Nanobody design against adenosylmethionine decarboxylase from Actinomycetota

Target sequence: MRLYAMDAWVRRPAVLTDVGTLRTSMYAAAEAGGATVVGEEFFVFPNGAVTGVLVLAQSHLSIHTWPELSLANVDLLSYGELRGDVVLRVLEERLDVERMNVTCIERAVG

Starting nanobody, numbered sequentially along the chain: EVQLVESGGGVVQPGGSLRLSCVASRINVGNSQMAWYRQTPGNQRDWLATIYPGDLTVYADSVKGRFTVSRDNAKNTVYLQMNSLRPEDTALYYCRDKLGNYWGQGTLVTVSS

Here is the predicted structure of the unmutated complex.
């Protein structure tokens, strides 16, 4: 399985303090990639930054935002039929990403 | 044995509207993740919309703003309201119970100019 680490710089940093939009964007990305969401946790810091996690059926999708840097750090563990490329593409579109870096790490499965 | 039965498909002109229904048996749609998909010949099923317990709704970008998923717990039914239909919306439409992985038989929507 693969762990994707995406660093995404967004054009409009206001989205990075909008927990509602971030939550909906993560759900849509997970659904588009073929994941089933089984749990969630979101926390809004005093400065408006958001940390959010979706628990997926066999994996996870997380975000940590840095509004002052216009930056979101996204982690996706992709396993089996989950389309990690689709998940990240949907997030790129919904968050209006200007530029991004993606690193992929192989994880042991057995 | 969970059964999902879609209905409400038909022929409609571009710009028109249809409401699809998915009647479920042996599951409670109010406690389920219910989703709509569509399929054109020779292609995989495309995800369109999901309604979660607690009524969170999520949509694919291709239909956001035009389609609305909802449910009626008393009738154990999930709906897909489709507005501003386009020829590319022509497809076989399925409902699905995502956690149980049950599918309906589908209902055909044809949007013809």

The structures and binding effects described here all came from computer prediction and are at best educated guesses, since nothing was measured.

1. The first step was Tyr52Arg in the binder's CDR2, and it was predicted to bind far worse than the starting design. Tyr52 had rested against the target's helical residues Tyr27 and Glu31 and hydrogen-bonded to Glu31. With arginine, the complex could not be modelled reliably. Arginine can pair with glutamate, but its flexible chain was probably a poor substitute for a ring that both packed and positioned a hydroxyl.

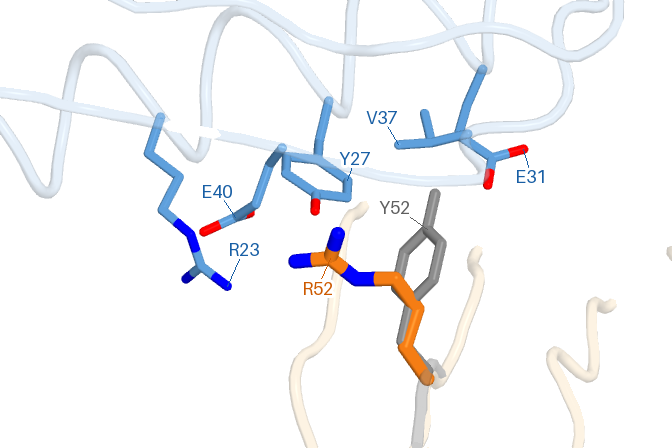
Tyr52Arg overlaid on the earlier pose near target Tyr27, Glu31 and Val37, with the old side chain gray, the new one orange and target residues blue. Dashes in these pictures mark polar contacts in a single prediction; the text counts only contacts that most of the models share.

2. Lys98Ser, in CDR3 of the starting design, was expected to hurt binding badly. The lysine had lain against the target's Glu31, formed a salt bridge with it and hydrogen-bonded to the backbone of Ala35 in a target loop. The variant had no dependable binding mode, plausibly because serine lacks both the reach and the charge for that job.

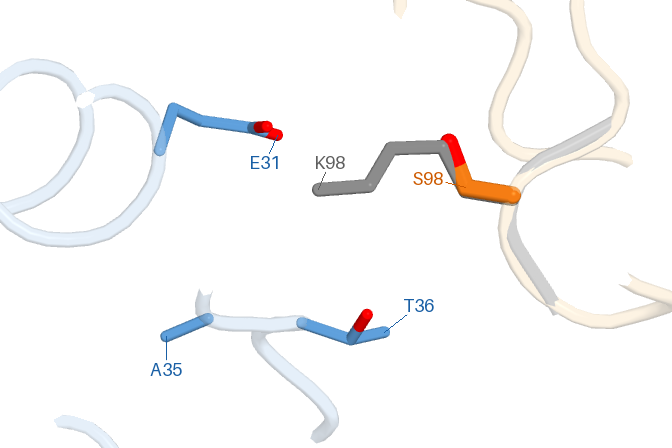
Lys98Ser overlaid on the earlier pose, with target Glu31, Ala35 and Thr36.

3. At the next CDR3 position, Leu99Ala greatly reduced predicted binding. Leu99 had only grazed the target's Thr36 and Val38, yet the alanine variant could not be placed with confidence. Such light contacts did not explain the loss; the leucine's bulk may have supported the loop.

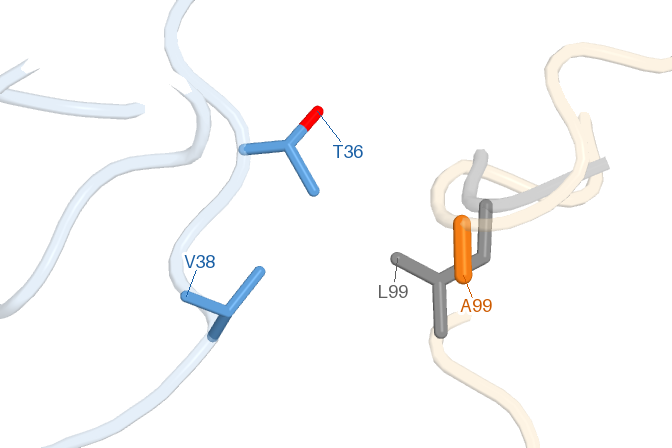
Leu99Ala beside target Thr36 and Val38.

4. Leu56Pro in CDR2 was far inferior by the score. Leucine had packed against the target's Tyr27, whereas the proline variant's position on the target was uncertain. Proline offers less reach, removes a backbone NH and restricts the chain, any of which could have disturbed this contact.

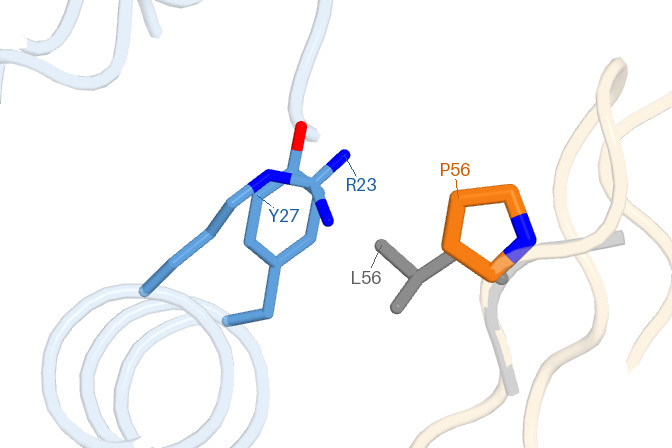
Leu56Pro overlaid on the earlier pose, with target Arg23 and Tyr27.

5. This step combined Leu56Tyr in CDR2 with Leu99Asn in CDR3, and the pair was expected to reduce affinity sharply. The leucines had met the target's Tyr27 and, lightly, Thr36 and Val38. No trustworthy complex emerged for the variant. Both replacements put polar groups where there had been only hydrocarbon, but their effects could not be separated.

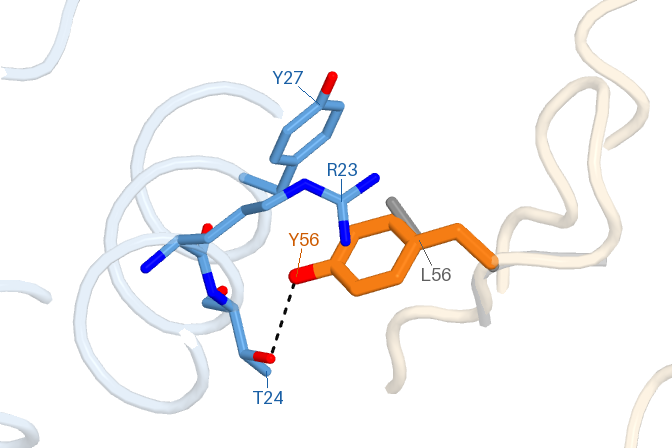
Leu56Tyr with target Arg23, Thr24 and Tyr27.

6. With Val58Met in CDR2, the nanobody was predicted to bind much worse. Valine had sat against Tyr27 and Ala28 on the target helix, and methionine left the binding mode unresolved. Both are hydrophobic, so shape was the likelier problem: a short, branched side chain may fit where a longer one crowds the helix.

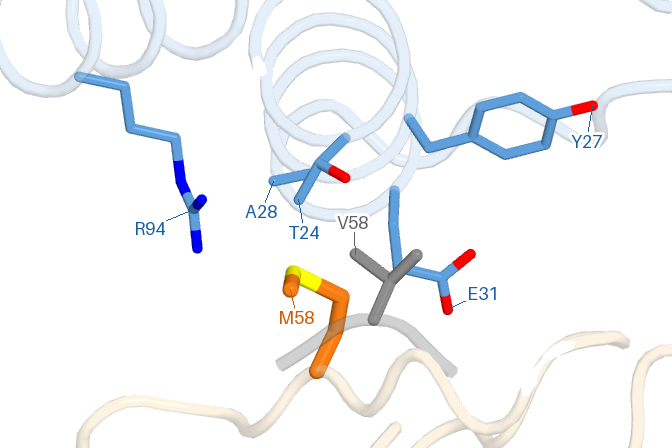
Val58Met with target Thr24, Tyr27, Ala28, Glu31 and Arg94.

7. Leu99Ile left predicted binding essentially unchanged, and the starting design remained the incumbent. Isoleucine still brushed the target's Thr36, though no longer Val38. Set beside the alanine result, this suggested that hydrophobic bulk at this CDR3 position mattered more than its exact contacts.

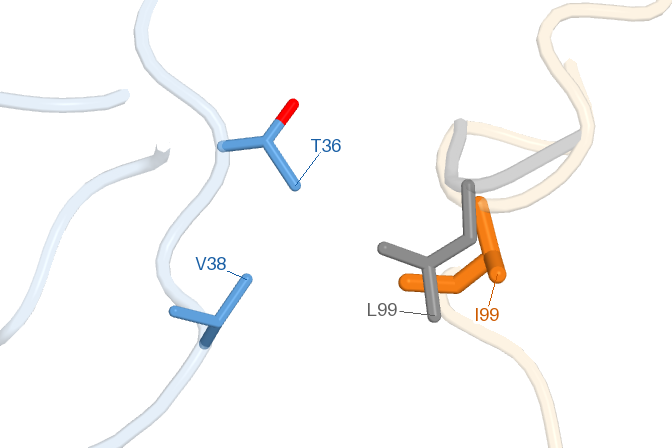
Leu99Ile beside target Thr36 and Val38.

8. Two CDR2 replacements, Gly54Lys and Leu56Met, were made together. Predicted binding improved, and the variant became the incumbent. Position 54 had no persistent contact with the target before or after, while Met56 packed against the target's Tyr27 as leucine had. The binder's Lys98 stopped packing against Glu31 but kept the salt bridge. Flexible methionine may have settled better on the ring, but the contacts did not explain the gain, and neither replacement could be credited alone.

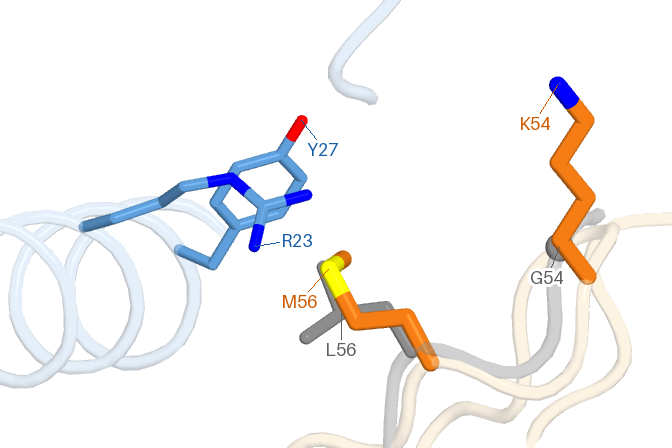
Leu56Met and Gly54Lys with target Arg23 and Tyr27.

9. Tyr52Met, made on the new incumbent, was expected to hurt binding. Methionine preserved the packing against the target's Tyr27 but lost tyrosine's hydrogen bond to Glu31. Hydrophobic contact alone apparently did only part of this position's job.

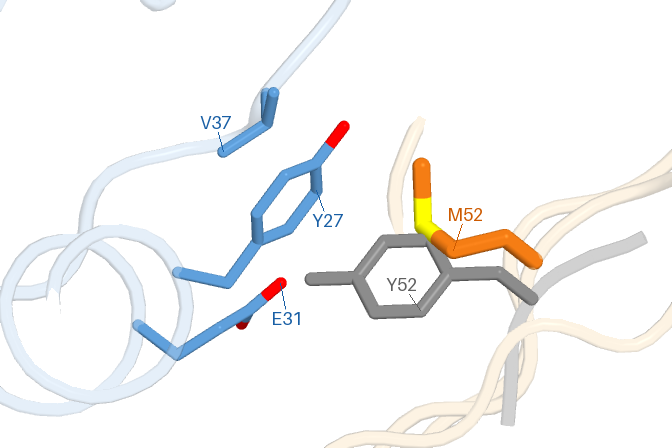
Tyr52Met with target Tyr27, Glu31 and Val37.

10. Tyr52Arg was tried again, now alongside Lys54 and Met56, and was far inferior to the incumbent by the score. In place of tyrosine's packing on the target's Tyr27 and hydrogen bond to Glu31, there was again no reliable complex. The nearby CDR2 changes had not made arginine acceptable.

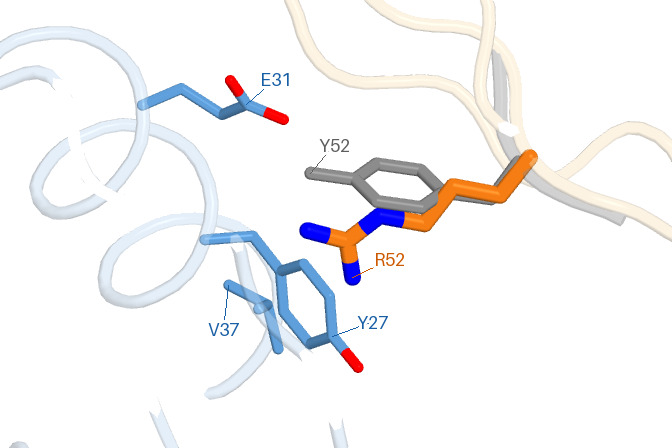
Tyr52Arg overlaid on the earlier pose, with target Tyr27, Glu31 and Val37.

11. Lys98Gly reduced predicted binding. The lysine's salt bridge to the target's Glu31, hydrogen bond to the Ala35 backbone and packing against Thr36 all disappeared. Glycine instead hydrogen-bonded to Thr36 through its own backbone, and the binder's Gln44 gained a hydrogen bond to the target's Arg83. These may have softened the loss, which was smaller than with serine in the starting design, but they evidently did not make up for the lysine.

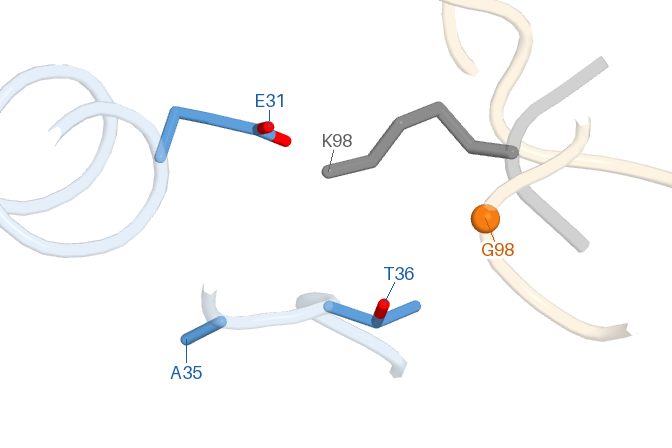
Lys98Gly with target Glu31, Ala35 and Thr36.

12. Tyr59Asp in CDR2 was expected to enhance affinity, and it was carried forward into the incumbent. Both residues hydrogen-bonded to the target's helical Arg94 through their backbone, so that bond did not account for the difference. Elsewhere in the binder, Val58 lost its contact with Tyr27, and framework Lys64 no longer lay close to the similarly charged Arg94. The aspartate may have helped by adding negative charge to this region and easing that repulsion, although it formed no salt bridge to the target.

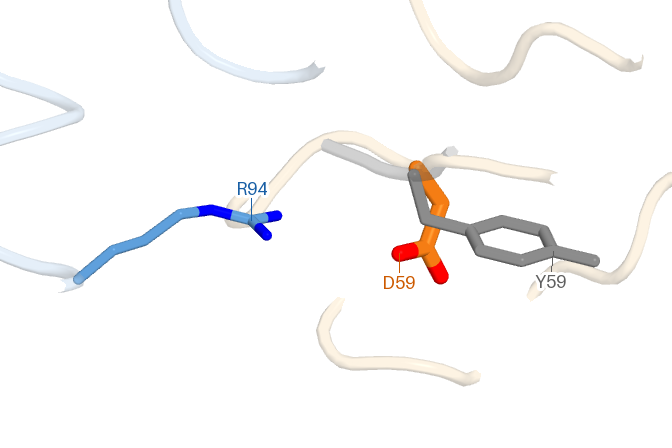
Tyr59Asp beside target Arg94.

13. Lys98Arg was predicted to bind far worse than the incumbent. Arginine retained both the salt bridge to the target's Glu31 and the hydrogen bond to the Ala35 backbone, losing only the packing against Thr36. That hardly explained so large a drop. The broad guanidinium group may have fitted poorly between helix and loop; with the serine and glycine results, this pointed to a need for lysine's shape as well as its charge.

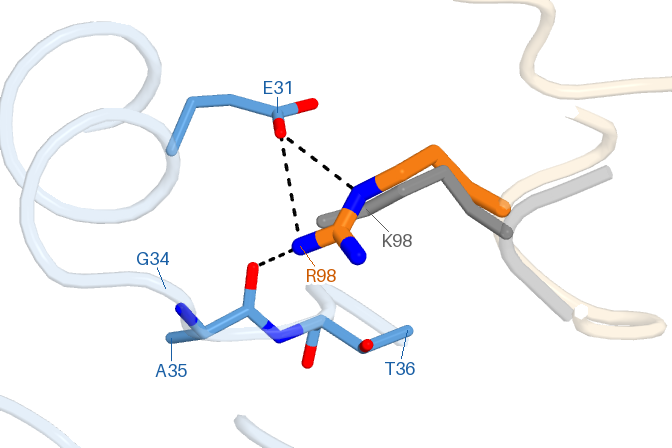
Lys98Arg with target Glu31, Gly34, Ala35 and Thr36.

14. Tyr52Lys and Val58Ala, made together in CDR2, greatly reduced predicted binding. Tyr52 had engaged the target's Tyr27 and Glu31, and Val58 had packed against Ala28. The variant could not be positioned reliably. The earlier results at position 52 made the lysine a suspect, but the smaller alanine could also have left a gap, and neither was tested alone.

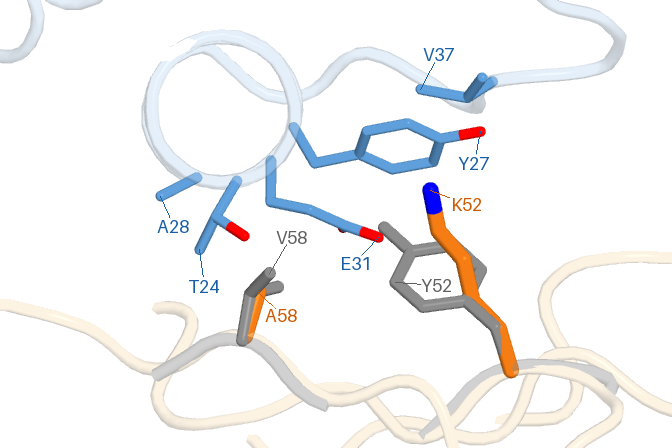
Tyr52Lys and Val58Ala overlaid on the earlier pose, with target Thr24, Tyr27, Ala28, Glu31 and Val37.

15. Met56Gln was expected to hurt binding severely. Glutamine made a new hydrogen bond to the target's Arg23 but gave up the packing against Tyr27, and the binder's Val58 lost its contact with Ala28. As glutamine and methionine are similar in size, polarity was the likely cause. An exposed hydrogen bond competes with water and often repays less than covering a nonpolar surface.

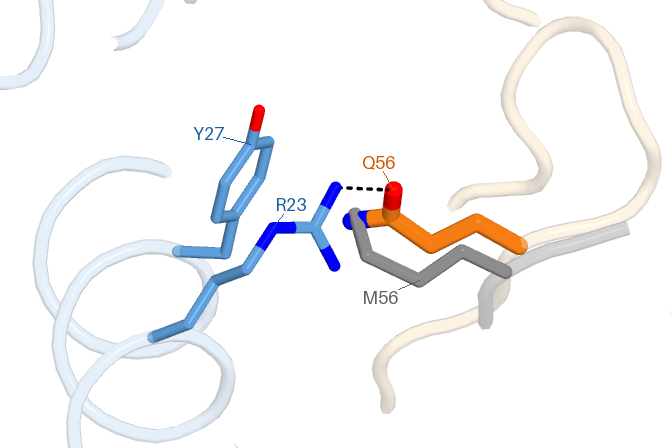
Met56Gln with target Arg23 and Tyr27.

16. By the score, Tyr52Trp was far inferior to the incumbent. Tryptophan packed against the target's Tyr27 and Glu31 but did not reproduce the hydrogen bond to Glu31. Methionine had lost that bond at a smaller cost, so the bulky indole may also have strained the fit.

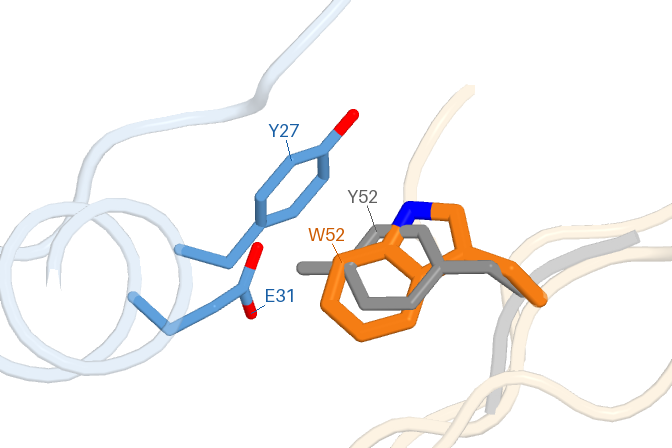
Tyr52Trp with target Tyr27 and Glu31.

17. Met56Phe was predicted to bind better and became the incumbent. Phenylalanine kept the packing against the target's Tyr27 and extended it to Arg23, one helical turn away. A flat, nonpolar ring can lie against both an aromatic neighbor and an arginine side chain, which probably explained the gain. It also suggested that an aromatic ring as such had not been the trouble in step 5, though the surrounding sequence differed.

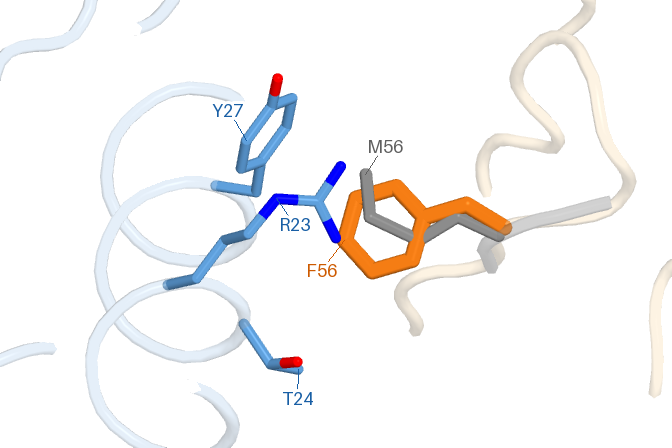
Met56Phe with target Arg23, Thr24 and Tyr27.

The best design overall carried Gly54Lys, Leu56Phe (by way of methionine) and Tyr59Asp. It was predicted to bind far better than the starting nanobody, with a confidently modelled interface.

Final sequence: EVQLVESGGGVVQPGGSLRLSCVASRINVGNSQMAWYRQTPGNQRDWLATIYPKDFTVDADSVKGRFTVSRDNAKNTVYLQMNSLRPEDTALYYCRDKLGNYWGQGTLVTVSS

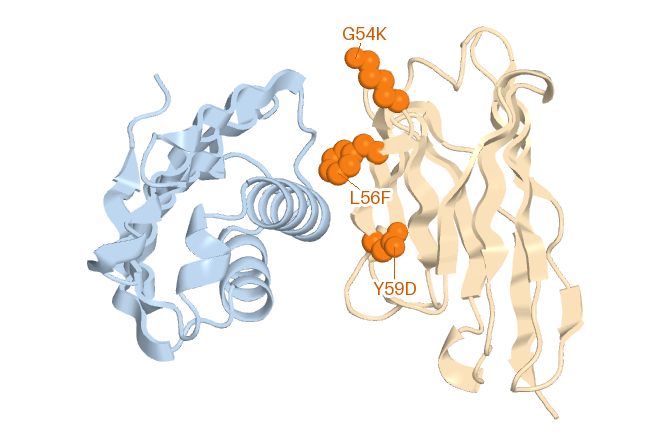
The whole final complex, with the target pale blue, the binder pale orange and the side chains that differ from the start shown as orange spheres.

The predictions favored a binder that covered the target helix from Arg23 to Ala32 with well-fitted nonpolar side chains and supplied polar partners for Glu31. On the binder, that meant phenylalanine at 56 against Arg23 and Tyr27, compact valine at 58 against Ala28, and tyrosine at 52 to pack on Tyr27 while hydrogen-bonding to Glu31. Lysine was preferred at 98, where it linked Glu31 to the Ala35 and Thr36 loop, with leucine or isoleucine beside it at 99.

Near the target's Arg94, the predictions favored aspartate at binder position 59, alongside the salt bridge from framework Asp61, although Asp61 also lay near the like-charged Glu93. The binder's Trp47 packed against Ala28, Glu31 and Ala32, its Thr50 hydrogen-bonded to Glu31, and its Gln33 bonded to the Val37 backbone. Those residues and Asp61 were never varied, and Lys54 was never tested alone.

The predictions argued against replacing Tyr52 or Lys98, even with the similar tryptophan and arginine, and against proline or glutamine at 56, methionine at 58 and alanine at 99. Close fit appeared to matter more here than keeping the same class of side chain or adding a hydrogen bond at the expense of packing.